# Side-chain changes in a minibinder against an Aquabacterium Ni/Fe hydrogenase

A helical glutamate, touched by both helices of the starting minibinder, marked the centre of the site on this Ni/Fe hydrogenase from Aquabacterium. Aspartates, a cluster of leucines and a serine-bearing loop surrounded it. All structures and outcomes here were predictions, with no experimental measurements behind them.

Target sequence: MSLWDQPPDRAPLLVIAIGNPARGDDGIGPALADRLQAWLASQPSTLSDQIEVLTTMQLSAEDVLDLTDRTHVLVIDAQATPSPHPAWTAVTAAPEGPAWTSHHLTPAHLLSLHARLLQAPPPPCTVLSVPGSDFTLGAPLSEAARLQVDLAWRALQAWLAPQLAHPANTALSP

Starting binder sequence: MSERKERRLELAMRVMEVLLEMMMRDLMEKVEERGPDEEEIEEFFREFIEDFRERLERIIEKLRR

Predicted complex (target, then binder):
Amino acid sequence: MSLWDQPPDRAPLLVIAIGNPARGDDGIGPALADRLQAWLASQPSTLSDQIEVLTTMQLSAEDVLDLTDRTHVLVIDAQATPSPHPAWTAVTAAPEGPAWTSHHLTPAHLLSLHARLLQAPPPPCTVLSVPGSDFTLGAPLSEAARLQVDLAWRALQAWLAPQLAHPANTALSP
Amino acid sequence: MSERKERRLELAMRVMEVLLEMMMRDLMEKVEERGPDEEEIEEFFREFIEDFRERLERIIEKLRR
């Protein structure tokens, strides 16, 4: 048995997809989670064990329990503000404030809560924001949102490739 | 002995404490906005109890993972 054949105690990459599939383009997050989970199911366990995918309609304080022992956290969320393409944002912990409730936290607030409770830096966190335009209850994903999901999926795969590589002996200097 | 399990339990208890603080703040705001209507206040407390119970169940499930 070699050391790299041992699975980690917890998947180092956590992906949290936020959204409500019953509300039109708010289904973007769940749709990307479904694609990611289907893709992982086709991969060897050495790769699929490195990524945990969770879906929720909103972040809450108990989600801190999922953040421990991660090397990176990716949050996927629909964006109502118009944009031509998905966007990547590095997120840092925010000061606690009165604007957040027990039922809804931003990623920045969740990181702040993690840092407070563990008295240690939170894991690095990135948000993939995917534009949606129609959030009507009962609506399917709009045609524009389906295009954005396709763009986001390709971007996600490109983002994942270096996260899953083990470049211990590789020098890539030109 | 499981140091990881003990640390996760300690974290869960601290999460429950923060969650209770946040939920109490939300409850106080609802009561202040509505004023002292006993039936509405009783409904708010019942909703609080059920919400807290559901979150405890989620915490328990997360600890099993």
């Amino acid at each position: 048995m070699s050391l790299w054949d041992q699975p980690p105690d917890r998947a180092p990459l956590l992906v949290i997809a936020i959204g409500n599939p019953a509300r039109g383009d708010d289904g973007i997050g769940p749709a990307l989670a479904d694609r990611l989970q289907a893709w992982l199911a086709s991969q060897p366990s050495t790769l699929s064990d490195q990524i945990e995918v969770l879906t929720t309609m909103q972040l809450s304080a108990e989600d801190v329990l999922d953040l421990t022992d991660r090397t990176h956290v990716l949050v996927i969320d629909a964006q109502a503000t118009p944009s031509p393409h998905p966007a990547w944002t590095a997120v840092t912990a925010a000061p606690e404030g009165p604007a957040w409730t027990s039922h809804h936290l931003t990623p920045a607030h969740l990181l702040s809560l993690h840092a407070r409770l563990l008295q240690a830096p939170p894991p690095p966190c990135t948000v993939l924001s995917v534009p949606g335009s129609d959030f009507t209850l009962g609506a399917p994903l709009s045609e524009a949102a389906r295009l954005q999901v396709d763009l986001a999926w390709r971007a996600l795969q490109a983002w994942l490739a270096p996260q899953l590589a083990h470049p211990a002996n590789t020098a890539l200097s030109p | 002995m499981s140091e990881r399990k003990e640390r996760r339990l300690e974290l869960a208890m601290r999460v429950m404490e923060v969650l209770l603080e946040m939920m109490m703040r939300d409850l106080m705001e609802k009561v202040e906005e509505r004023g002292p209507d006993e039936e509405e206040i009783e409904e708010f407390f019942r909703e609080f109890i059920e919400d807290f119970r559901e979150r405890l169940e989620r915490i328990i499930e997360k600890l099993r993972r």

Each candidate carried one change to the binder and was compared with the best design so far, from which it was made. Changes were kept only where stated.

1. The first candidate changed Arg4 to Ile in the binder's first helix, where the arginine formed salt bridges with target Asp9 and Asp69. The change was predicted to be tolerated. Isoleucine only grazed Asp9, which suggested that those bridges contributed little.

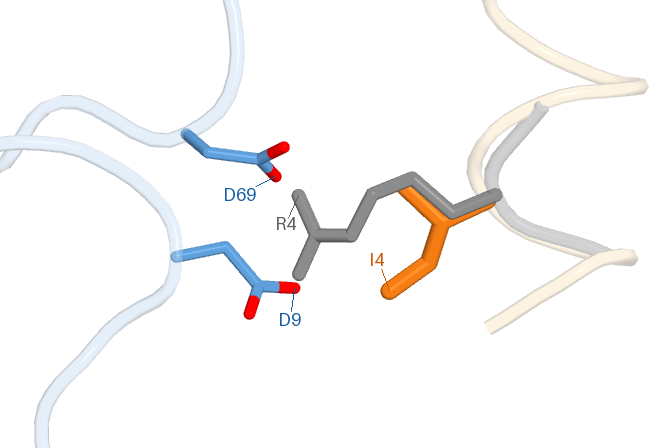
Arg4 to Ile beside target Asp9 and Asp69, with the old side chain gray, the new one orange and target residues blue. In every panel, a dashed line is a polar contact in that particular model; only those that persist from model to model count as bonds in the text.

2. Lys62 to Gln altered a second-helix residue that lay against target Glu62, Leu65 and Asp66 and formed salt bridges with Asp63 and Asp66. The candidate underperformed in silico. Glutamine hydrogen-bonded to Asp66 and the Glu62 backbone, but a neutral amide was probably a poor substitute for a positive charge on this acidic patch.

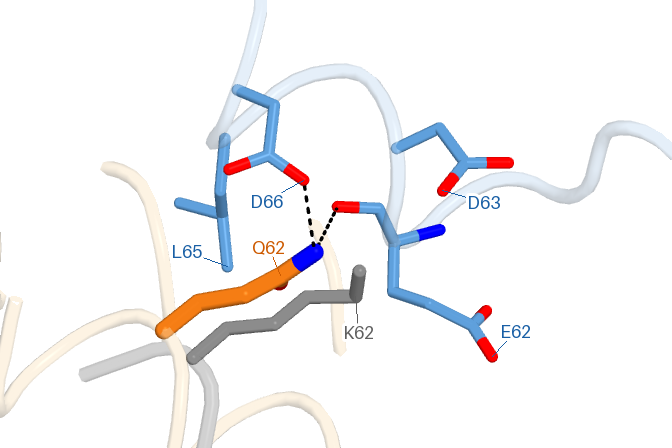
Lys62 to Gln, with target Glu62, Asp63, Leu65 and Asp66.

3. Arg8 to Glu reversed a first-helix charge that sat near the similarly charged target Arg10. Predicted performance stayed about level. Glutamate made only glancing contact with target Arg10 and Leu65, so relieving the repulsion was apparently not enough.

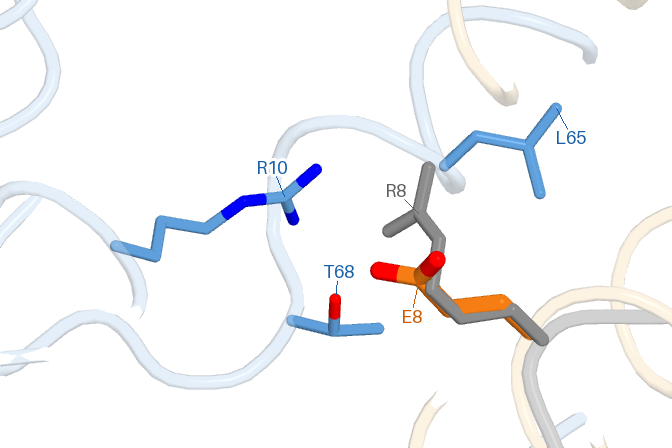
Arg8 to Glu, with target Arg10, Leu65 and Thr68.

4. Lys62 to Leu replaced the lysine that paired with target Asp63 and Asp66. This was expected to hurt binding. Leucine still rested against target Glu62, Leu65 and Asp66 but could form no salt bridges, and binder Arg58 lost its own bridge to Glu62. Packing alone seemed insufficient here.

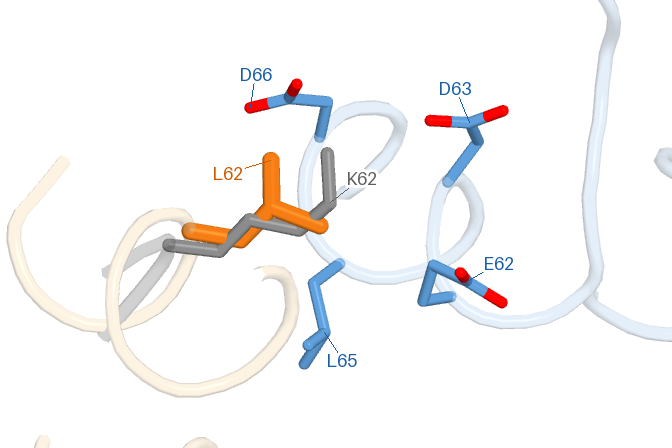
Lys62 to Leu, with target Glu62, Asp63, Leu65 and Asp66.

5. Asp51 to Glu lengthened a second-helix side chain that brushed target His103. The candidate performed much like its parent in silico. Glutamate remained just as peripheral. The links from binder Arg4 to target Asp69 and from binder Arg55 to His103 disappeared at no evident cost.

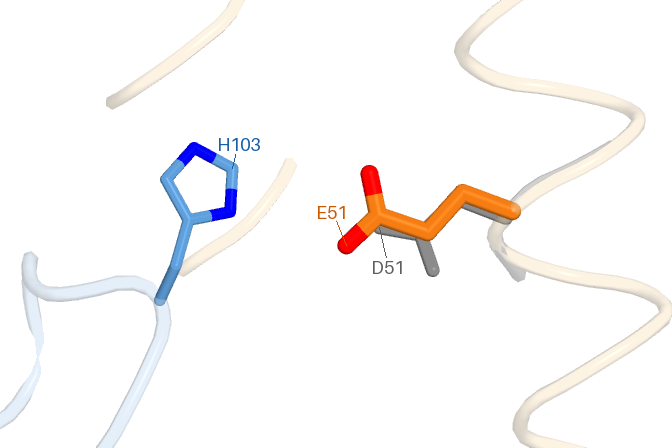
Asp51 to Glu, with target His103.

6. Arg55 to Ile changed a second-helix residue that formed a salt bridge with target Glu62 and hydrogen bonds with His103 and the Ser102 backbone. The change was predicted to be damaging. Isoleucine settled against target Trp100 and Ser102, the binder shifted, and its Leu11 drew away from target Val64 and Leu117. A polar contact at position 55 may have helped hold the binder in register.

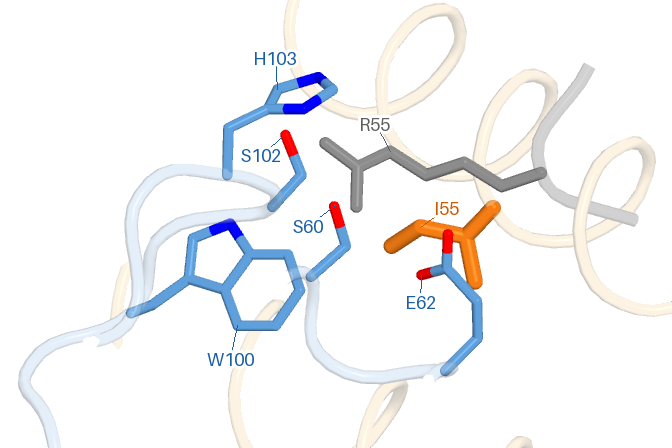
Arg55 to Ile, with target Ser60, Glu62, Trp100, Ser102 and His103.

7. Lys62 to Glu reversed the charge facing target Asp63 and Asp66. This candidate underperformed by a wide margin in silico. The new glutamate still touched target Leu65 but brought its carboxylate close to both aspartates. Turning attraction into repulsion probably explained why it fared worse than glutamine or leucine.

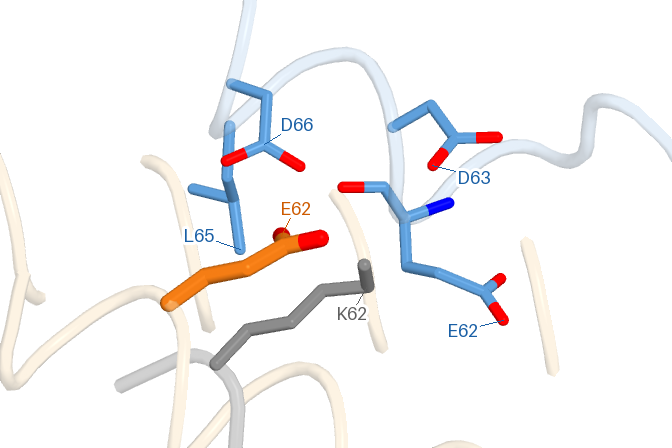
Binder Lys62 to Glu, with target Glu62, Asp63, Leu65 and Asp66.

8. Arg8 to Gln placed a neutral amide at the position near target Arg10. The candidate outperformed the starting design in silico and became the best design so far. Glutamine hydrogen-bonded to the target's Leu65 backbone and to Thr68, against which it also rested. Nearby, binder Arg7 paired with target Asp69, while Arg4 lost its salt bridges and approached target Arg10. Since glutamate had also removed the positive charge without benefit, the new hydrogen bonds were the likelier source of the gain.

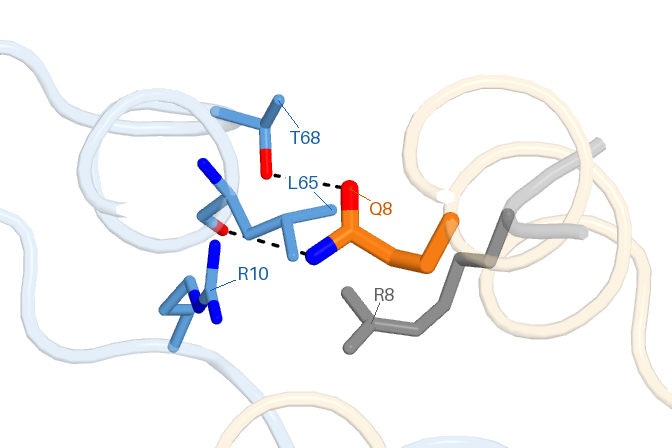
Arg8 to Gln, with target Arg10, Leu65 and Thr68.

9. With Gln8 in place, Arg55 to His replaced the arginine that engaged target Glu62, Ser102 and His103. The change was predicted to be advantageous and was carried forward with Gln8. Histidine lay against Glu62 and hydrogen-bonded to it, giving up the contacts with Ser102 and His103. Taken with the isoleucine result, this suggested that a polar link to Glu62 mattered, although the contacts did not explain why histidine surpassed arginine.

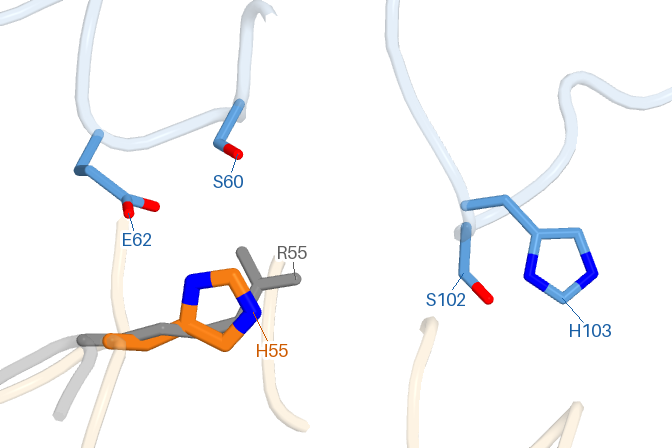
Arg55 to His, with target Ser60, Glu62, Ser102 and His103.

10. Ala12 to Glu changed a first-helix residue that sat against target Leu65. It was expected to hurt binding severely. Glutamate kept that contact, but binder Gln8 lost its hydrogen bonds to Leu65 and Thr68. A larger, charged side chain probably fitted poorly against the leucine and disturbed the neighbouring helical turn.

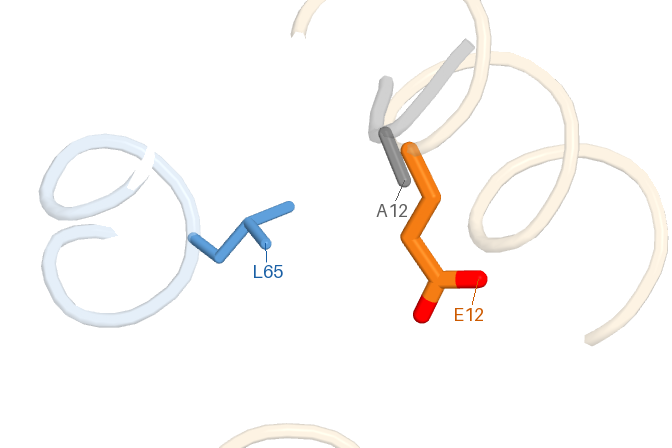
Ala12 to Glu, with target Leu65.

11. Asp26 to Glu extended a first-helix residue that hydrogen-bonded to target Ser102. The computed outcome was essentially unchanged. Glutamate kept that bond, and both it and binder His55 gained bonds to the Ser102 backbone. Extra polar contacts with this loop seemed to add little, perhaps because water competed for them.

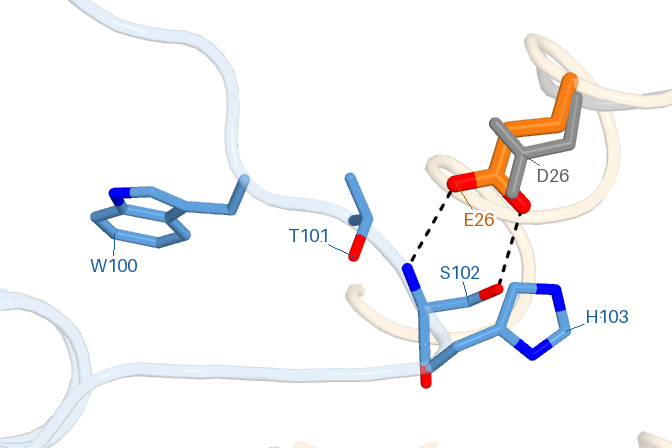
Asp26 to Glu, with target Trp100, Thr101, Ser102 and His103.

12. Glu47 to Lys reversed a second-helix charge that had no lasting contact with the target. The change was expected neither to help nor to hurt. Lysine also found no partner, consistent with a position outside the interface.

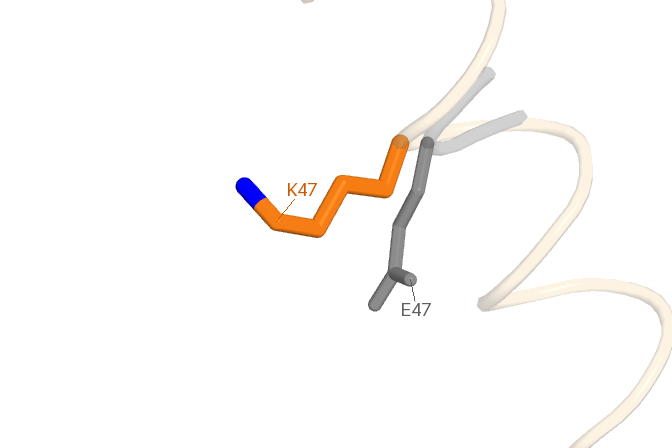
Glu47 to Lys, with no target residue near enough to be drawn.

13. Val18 to Ile enlarged a first-helix side chain that leaned on target Leu113. The candidate roughly matched the best design so far in silico. Isoleucine met target Trp100 instead, and binder Asp26 lost its bond to target Ser102. One hydrophobic contact appeared to stand in for another.

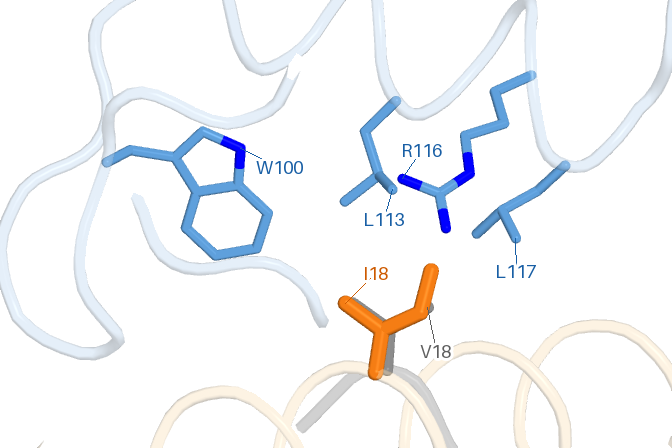
Val18 to Ile, with target Trp100, Leu113, Arg116 and Leu117.

14. Ser2 to Thr altered the binder's N-terminal loop, where serine made no persistent target contact. The effect was predicted to be neutral. Threonine likewise stayed free of the target, so its extra methyl group presumably had nothing to act on.

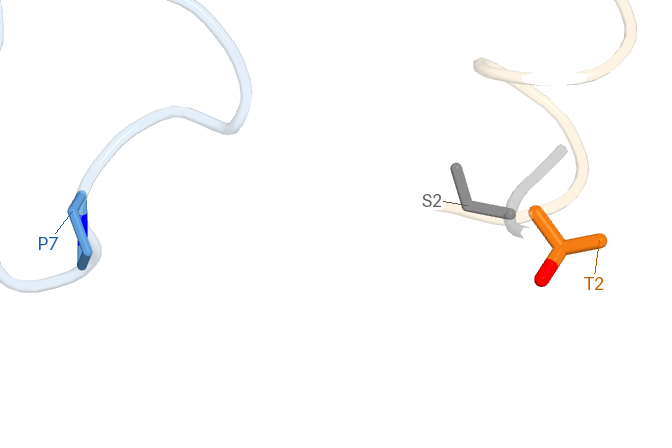
Ser2 to Thr, with target Pro7.

15. Lys62 to His exchanged the partner of target Asp63 and Asp66 for an imidazole side chain. In silico, the candidate underperformed the best design so far. Histidine touched target Glu62, Leu65 and Asp66 and hydrogen-bonded to Asp66, but the salt bridges were gone. Being mostly uncharged at neutral pH, it probably shared the shortcoming of glutamine and leucine.

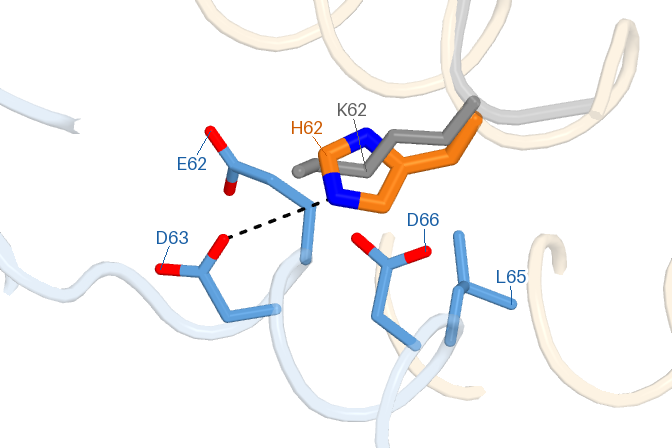
Lys62 to His, with target Glu62, Asp63, Leu65 and Asp66.

16. Leu19 to Glu replaced a first-helix residue in contact with target Ala61. The change was predicted to be damaging. Glutamate kept that contact and hydrogen-bonded to the backbone of target Glu62, but it also came near that residue's negative charge, and binder His55 no longer rested against Glu62. Repulsion likely outweighed the added bond.

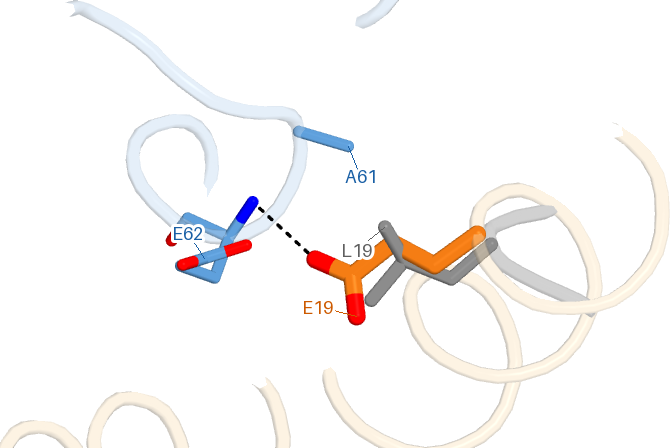
Leu19 to Glu, with target Ala61 and Glu62.

17. Leu11 to Gln changed the first-helix residue nestled among target Val64, Leu65, Leu117 and Leu118. The candidate underperformed heavily in silico. Glutamine touched only target Thr68 and Leu118, while binder Gln8 lost its hydrogen bonds and Val18 parted from target Leu113. A polar amide apparently could not anchor the helix in this hydrophobic cluster.

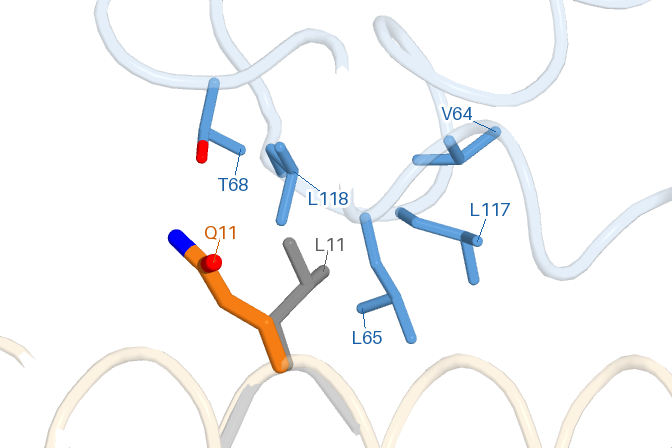
Leu11 to Gln, with target Val64, Leu65, Thr68, Leu117 and Leu118.

The best design overall was candidate 9, which combined Arg8 to Gln with Arg55 to His. It far outperformed the starting design in silico, and its interface was predicted with confidence.

Final binder sequence: MSERKERQLELAMRVMEVLLEMMMRDLMEKVEERGPDEEEIEEFFREFIEDFREHLERIIEKLRR

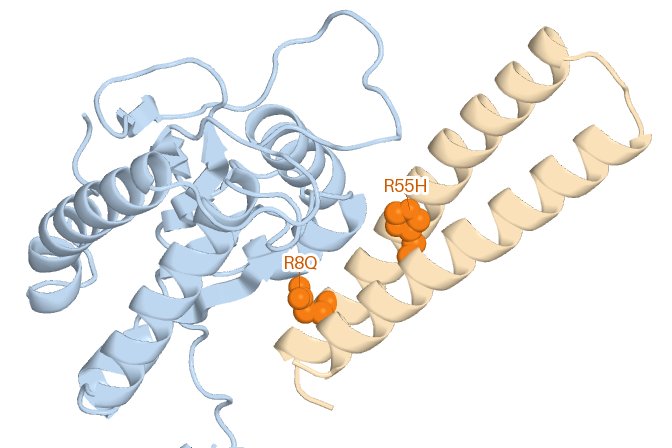
The final complex, with the target pale blue, the binder pale orange and the changed side chains, Gln8 and His55, as orange spheres.

Overall, the predictions favored a hydrophobic first-helix face bordered by well-placed polar groups. Binder Leu11 fitted among target Val64, Leu65, Leu117 and Leu118, a small Ala12 lay against Leu65, and a nonpolar Leu19 covered Ala61. Beside them, glutamine was preferred at binder position 8, where it could hydrogen-bond to target Thr68 and the Leu65 backbone. On the second helix, the predictions favored histidine at position 55 as a partner for target Glu62, and a positive charge at position 62 for target Asp63 and Asp66. Binder Val15, Arg58 and Ile59 also contacted target Glu62, but were never varied.

The predictions argued most strongly against glutamate at binder positions 12 and 62 and glutamine at position 11. They also disfavored glutamate at 19, isoleucine at 55 and every uncharged replacement tried for Lys62. The changes tried at positions 2, 4, 18, 26, 47 and 51 were tolerated but offered no predicted gain.